The target is the small subunit of molybdopterin converting factor from Natrinema, or possibly one domain of it.

Target sequence: METEVTVYGPLRSATGDKTVVLEWAGGIVADALAALVDAYPRAASHLYDGDAVRASVRVSLAGDRAGLEEPVPEGAALAVVPAVQGGSRH

Starting minibinder sequence: SIILGFPEITPDGRLRMMILERKDGKYTIYIFRLEGGRWRMLARNKEIDDYREALRQVRRELEEDLKEPYSEEMKRKFRRYIRIIEELERQ

Folding the sequences together gives this model.
């Protein structure tokens, strides 16, 4: 199953691009995050605290905010916003 | 056709390969992992139209990997590859 994933902030350094396509077995949002980290290990620290997804991580599924236990339909696009880093700068 | 390939051992001991492919005038970066004697694709980027942009993306990936706790041997390989990519970017 292929899923388009758009990443934001420091996750872009982990993936090297703002959008990637995962090849994975499918499942729930939590499974997609695990597949993202499997492909891009540098993403782990932005998404997980130990084995748990960080509470500050936000996920959108097909444009709507999604919980970790929501199924990811074939063809749906995922957006992942990691834990916030530091304060504002200019 | 495969233009560049970067086998590596990640800090957690996994064998990984980043490949830059050119097909139909477009460029794609693939991530593979060795599993059971076979390379399995884990992800790919969206197609990139510009060769130099694709090279820059590969170089930035290697530069980010230098910040990770890779062995000194792997870091020396990454630095060598970065220099090669920088030369290709100038052509």
């Amino acid at each position: 199953m292929e899923t388009e994933v758009t990443v934001y902030g420091p996750l872009r350094s982990a993936t090297g691009d703002k959008t990637v396509v995962l090849e994975w077995a499918g499942g729930i949002v939590a499974d997609a995050l695990a597949a993202l980290v499997d492909a891009y290990p540098r993403a782990a620290s932005h998404l997980y605290d130990g084995d748990a997804v960080r509470a500050s991580v936000r996920v959108s599924l097909a444009g709507d905010r999604a919980g970790l236990e929501e199924p990811v339909p074939e063809g749906a696009a995922l957006a992942v916003v990691p834990a916030v880093q530091g304060g504002s700068r200019h | 056709s495969i233009i560049l390939g970067f086998p590596e051992i990640t800090p957690d001991g996994r064998l990984r390969m980043m490949i830059l492919e050119r097909k139909d005038g477009k460029y794609t970066i693939y991530i593979f992992r060795l599993e059971g004697g076979r390379w399995r694709m884990l992800a790919r980027n969206k197609e990139i139209d510009d060769y130099r942009e694709a090279l820059r993306q590969v170089r930035r990936e290697l530069e980010e990997d230098l910040k990770e706790p890779y062995s000194e041997e792997m870091k020396r390989k990454f630095r060598r590859y970065i220099r090669i990519i920088e030369e290709l970017e100038r052509q």

Every structure and outcome here is a prediction model's view of the interface, and none is a laboratory measurement.

The first design carries M18W. Its predicted affinity is about the same as that of the parent, meaning the best design so far. Neither Met18 nor Trp18, on the binder's second strand, makes lasting contact with the target, so the larger ring seems to add nothing.

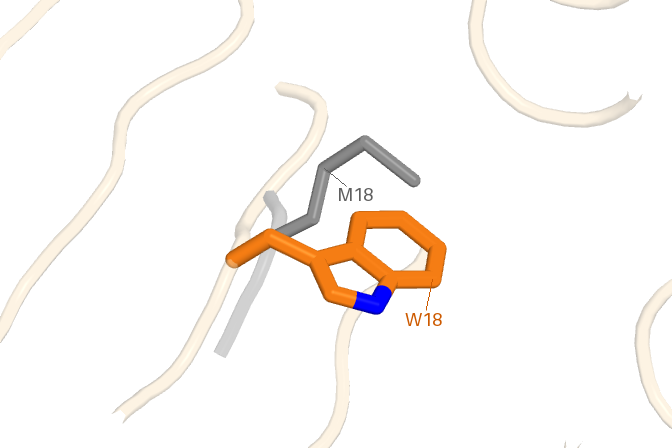
M18W, with no target residue near enough to draw; close-ups show the old side chain in gray, the new in orange and target residues in blue. Here and below, any dashes link polar atoms that lie close in one sampled model; the text goes by what most predictions agree on, which may be fewer bonds.

M41R probably makes a much worse binder. Met41, on the binder's fourth strand, rests against target Glu23. An arginine could pair with that acid, yet the model cannot place this design reliably, and the contacts do not explain why.

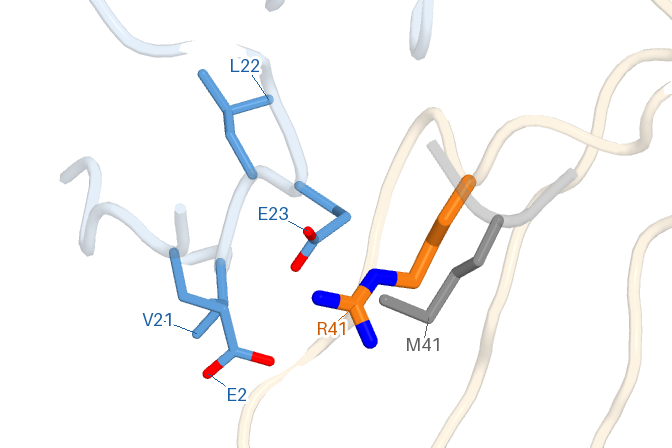
M41R overlaid on the parent's pose, with target Glu2, Val21, Leu22 and Glu23.

Relative to the parent, R16L makes the predicted interaction much weaker. Arg16, on the binder's second strand, hydrogen-bonds to the backbone of target Ala39. A leucine side chain cannot donate that bond, which may be why no dependable complex emerges.

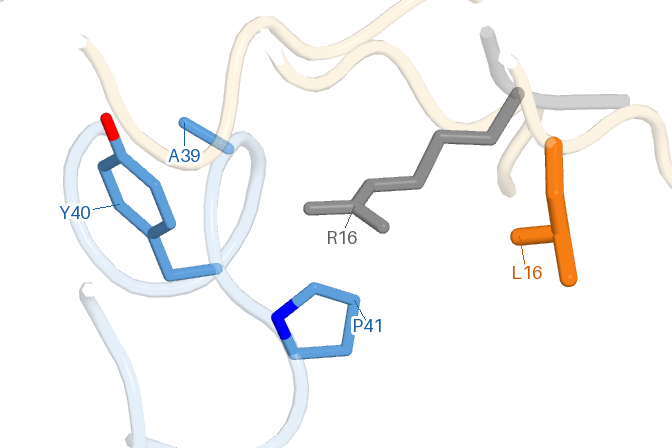
R16L overlaid on the parent's pose, with target Ala39, Tyr40 and Pro41.

With L42Q and E64N together, binding is expected to decrease. Binder Leu42, on the fourth strand, forms a backbone-to-backbone hydrogen bond with target Glu23 and lies against Asp38 and Ala39. Gln42 keeps all of this and adds a hydrogen bond to Asp38. On the binder's helix, Glu64 touches target Ser13 and Arg42, whereas Asn64 reaches only Arg42. The cost could come from a polar group in a packed site, from losing an acid near an arginine, or both.

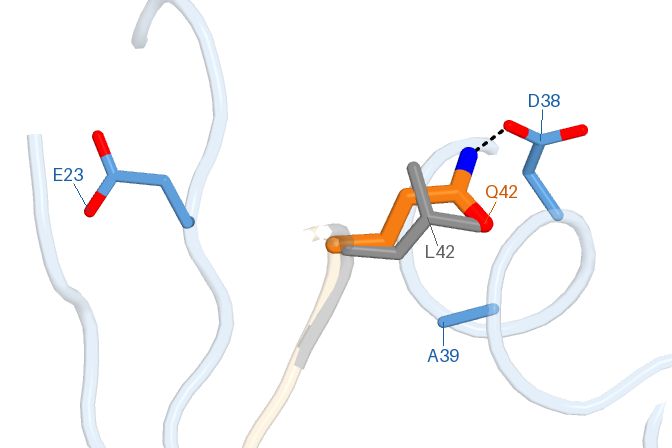
L42Q with target Glu23, Asp38 and Ala39.

Per the model, binding after E61H and E68K drops sharply. Glu61, on the binder's helix, hydrogen-bonds to the backbone of target Gly16 and forms a salt bridge with target Arg42, which Glu68 also touches from a binder loop. The design has no reliable placement. Removing two acids and adding a lysine plausibly suits this positive site poorly, though the effects cannot be separated.

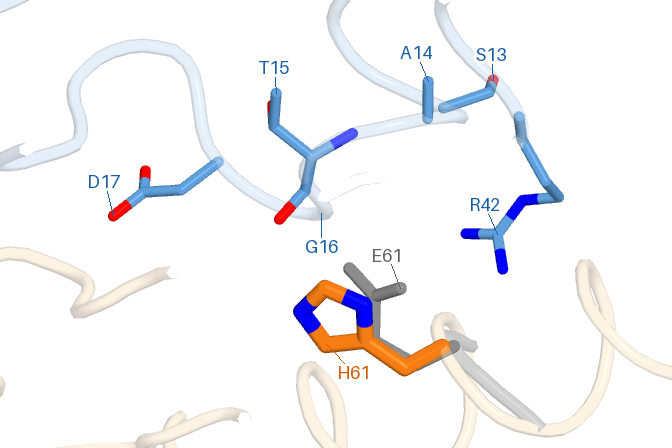
E61H overlaid on the parent's pose, with target Ser13, Ala14, Thr15, Gly16, Asp17 and Arg42.

The design with L42H is a large predicted regression, and its binding mode is uncertain. A rigid, polar ring may fit badly where the binder's leucine meets target Asp38 and Ala39, perhaps also disturbing the backbone bond to Glu23.

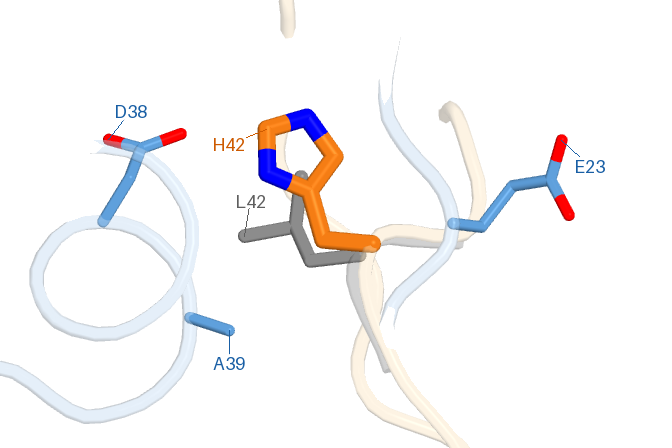
L42H with target Glu23, Asp38 and Ala39.

Consider N45Y with D65W. Predicted affinity falls far below the parent's. Asn45, in a binder loop, only grazes target Asp17, Thr19 and Val20, while Asp65 on the helix forms a salt bridge with target Arg42. The model finds no trustworthy arrangement, possibly because tryptophan cannot keep that bridge or because the two rings crowd the interface.

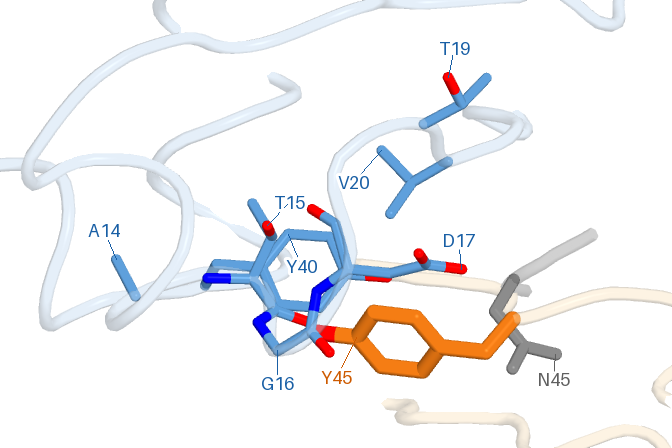
N45Y overlaid on the parent's pose, with target Ala14, Thr15, Gly16, Asp17, Thr19, Val20 and Tyr40.

R14K is probably neutral for binding. Arg14, on the binder's second strand, forms a salt bridge with target Asp38, which Lys14 only brushes. The bridge may be dispensable because the positive charge remains and binder Arg33 pairs with the same acid.

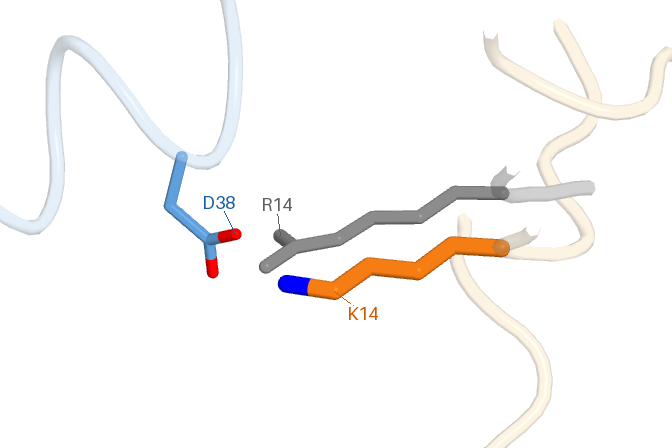
R14K with target Asp38.

Compared with the parent, Q57K makes the modelled interaction stronger. Gln57, on the binder's helix, touches target Gly16 and hydrogen-bonds to its backbone. Lys57 trades these contacts for a salt bridge with Asp17 in the same target loop, and the charge pair is apparently worth more. This design becomes the parent.

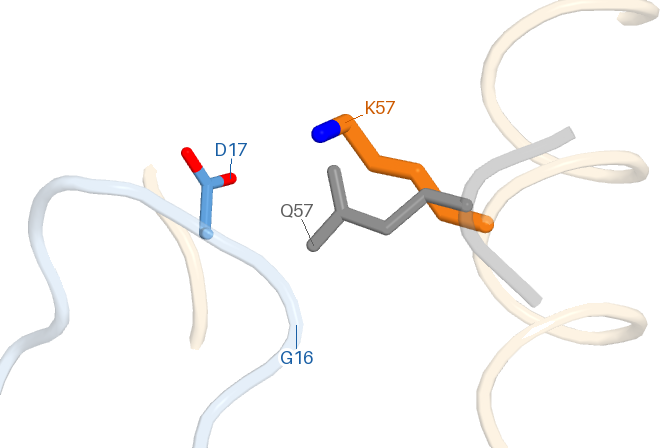
Q57K with target Gly16 and Asp17.

Once R16D and E64R are introduced, binding is expected to decrease greatly. In the parent, binder Arg16 bonds to the target's Ala39 backbone and touches Pro41, while binder Glu64 lies against target Arg42. No reliable complex is predicted. Either charge reversal could be responsible: aspartate cannot donate the hydrogen bond, and Arg64 would face another arginine.

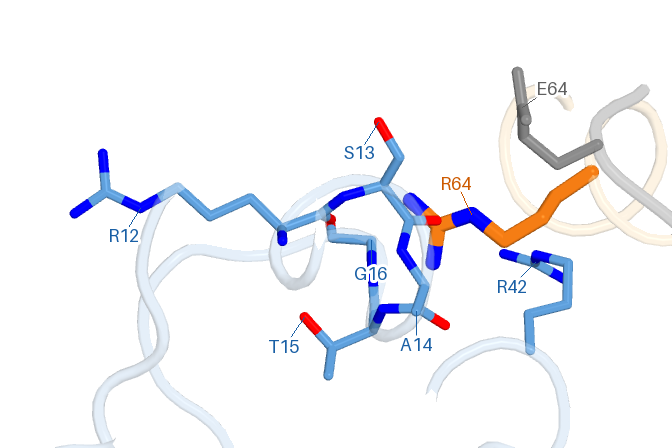
E64R overlaid on the parent's pose, with target Arg12, Ser13, Ala14, Thr15, Gly16 and Arg42.

Computed binding after K57N and E68Y moves downward. Binder Asn57 loses the salt bridge and only skims target Gly16 and Asp17, while Tyr68 contacts target Pro41 instead of Arg42. Elsewhere, binder Asn45 settles against target Asp17 and Glu61 against Thr15 and Gly16, but binder Leu42 loses Asp38. The missing bridge is a plausible cause, although the tyrosine may contribute.

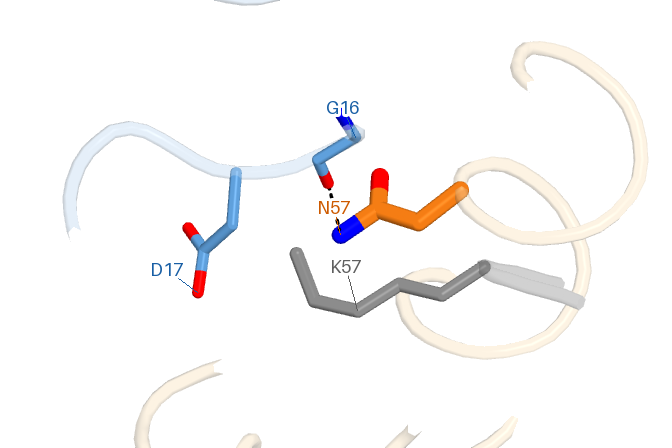
K57N with target Gly16 and Asp17.

L42H combined with A43K is a large step back in predicted binding, with no dependable pose. Binder Ala43, next to Leu42 on the fourth strand, sits against target Leu22 and Tyr40, a hydrophobic spot that seems ill suited to a long, charged lysine. However, L42H alone was already very damaging, so the lysine's share is unknown.

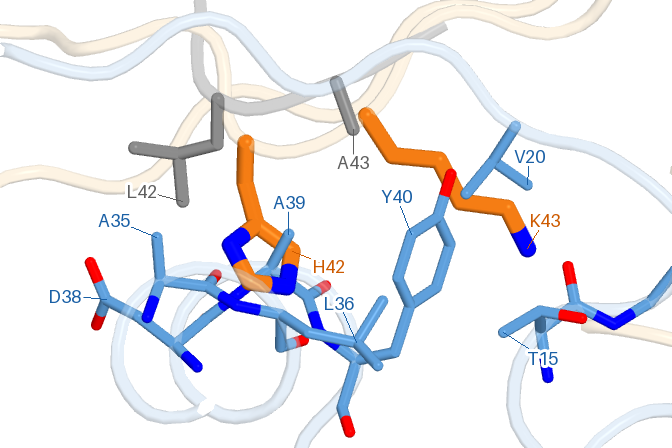
L42H and A43K overlaid on the parent's pose, with target Thr15, Gly16, Val20, Ala35, Leu36, Asp38, Ala39 and Tyr40.

Consider R16L again, now alongside Lys57. Predicted affinity is greatly lowered, and the placement is again uncertain. Leucine might replace binder Arg16's contact with target Pro41, but not its bond to the Ala39 backbone, which suggests that the hydrogen bond is what matters.

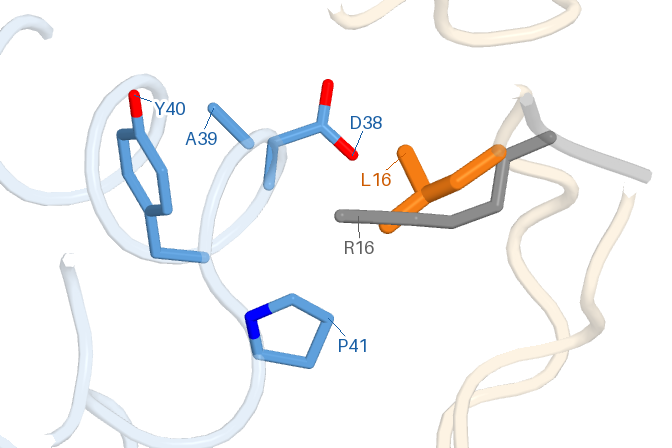
R16L overlaid on the parent's pose, with target Asp38, Ala39, Tyr40 and Pro41.

R33I with D65R probably gives a far poorer binder. On the binder's third strand, Arg33 forms a salt bridge with target Asp38, whereas Ile33 makes no persistent contact. On the helix, Arg65 replaces the bridge to target Arg42 with a nearby like charge. Binder Glu68 gains a bridge to Arg42, apparently too little to offset two lost pairs and a repulsion.

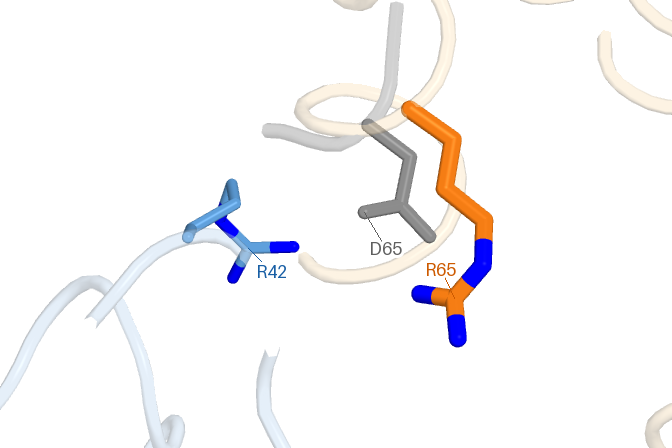
D65R with target Arg42.

Relative to the parent, T10L and N45T make the predicted interaction stronger. Thr10, on the binder's first strand, has no stable contact, but Leu10 rests on target Pro41, a natural partner for a nonpolar side chain. Binder Asn45 grazes target Thr15, Asp17, Val20 and Tyr40, and Thr45 grazes only Asp17. Binder Lys57 also gains packing against Asp17, while Arg16 loses Pro41. The new hydrophobic contact may explain the gain, but neither substitution is tested alone. Both are carried forward.

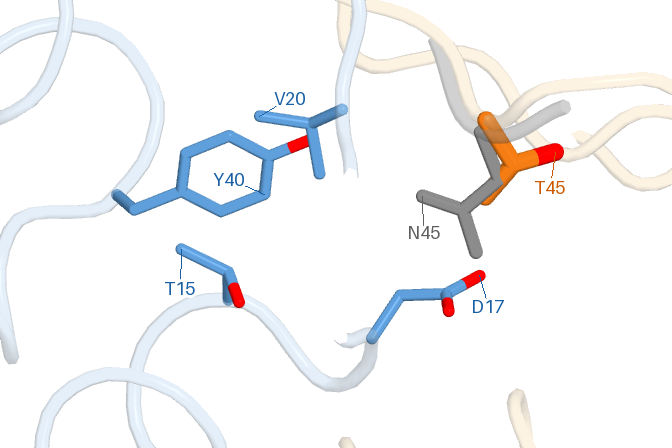
N45T with target Thr15, Asp17, Val20 and Tyr40.

With K46Y and E64K, binding is expected to fall steeply, and the model settles on no credible complex. Lys46, in a binder loop, touches target Thr19 and paired with Glu4 in the starting design. Binder Glu64 touches target Arg42. Losing a positive charge near the acid, or adding one near the arginine, could account for the result.

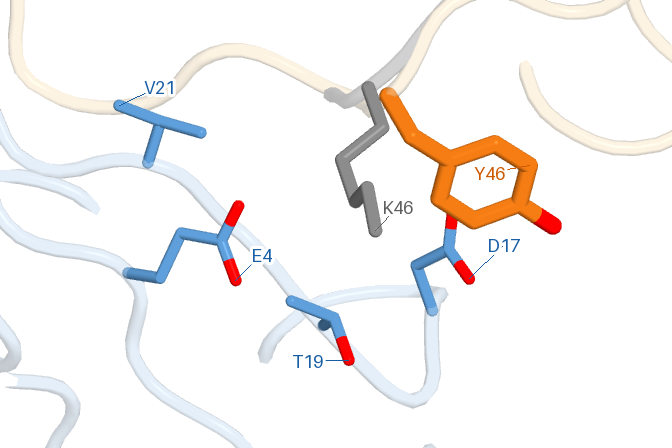
K46Y overlaid on the parent's pose, with target Glu4, Asp17, Thr19 and Val21.

Per the model, binding after F6L and M41R moves upward. Neither Phe6 nor Leu6, on the binder's first strand, holds a contact with the target. Binder Arg41 keeps methionine's packing against target Glu23 and adds a salt bridge to it, while Lys57 loses its packing against Asp17. The bridge looks favorable, yet M41R alone fared very badly in the starting design. Its effect seems to depend on F6L or the substitutions adopted since, and the contacts do not say which. Both changes are kept.

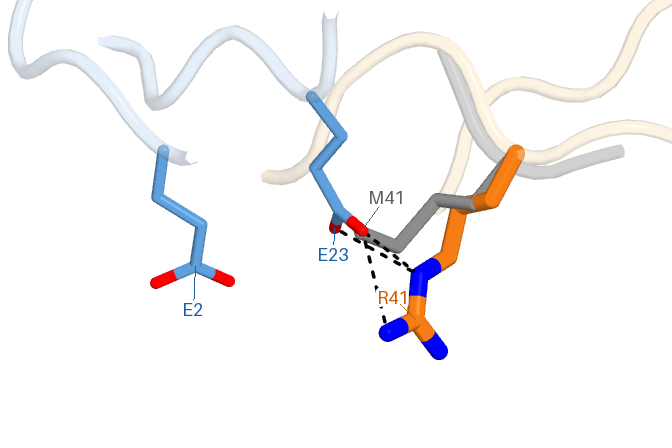
M41R with target Glu2 and Glu23.

This last design is the best overall. It carries F6L, T10L, M41R, N45T and Q57K, has a confidently modelled interface, and is predicted to bind far better than the start.

Final sequence: SIILGLPEILPDGRLRMMILERKDGKYTIYIFRLEGGRWRRLARTKEIDDYREALRKVRRELEEDLKEPYSEEMKRKFRRYIRIIEELERQ

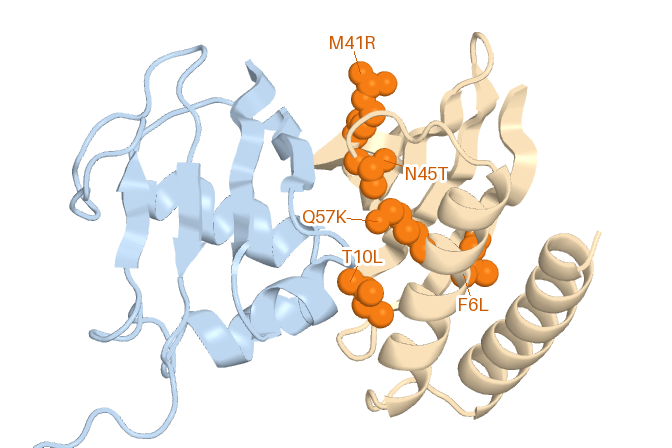
The final complex, with the target in pale blue, the binder in pale orange and side chains that differ from the start as orange spheres.

Against this target, the predictions favor a binder strand whose residues 42 and 44 pair, backbone to backbone, with target Glu23 and Val21. Positive side chains meet the surrounding acids: binder Arg44 with Glu2 and Glu23, Lys46 with Glu4, Lys57 with Asp17, Arg33 and Arg14 with Asp38, and, in a suitable background, Arg41 with Glu23. Lysine also serves at position 14. Target Arg42 calls for the opposite charge, supplied by binder Glu61 and Asp65 with Glu64 and Glu68 alongside.

Along the target's helix from Asp38 to Pro41, the favored designs place nonpolar Leu10, Ile31, Leu42 and Ala43, and keep Arg16 as a hydrogen-bond donor to the Ala39 backbone. The clearest things to avoid are leucine at binder position 16 and histidine at 42. The predictions also disfavor stripping acids from around target Arg42 or putting positive charge there, although that evidence comes entirely from paired substitutions.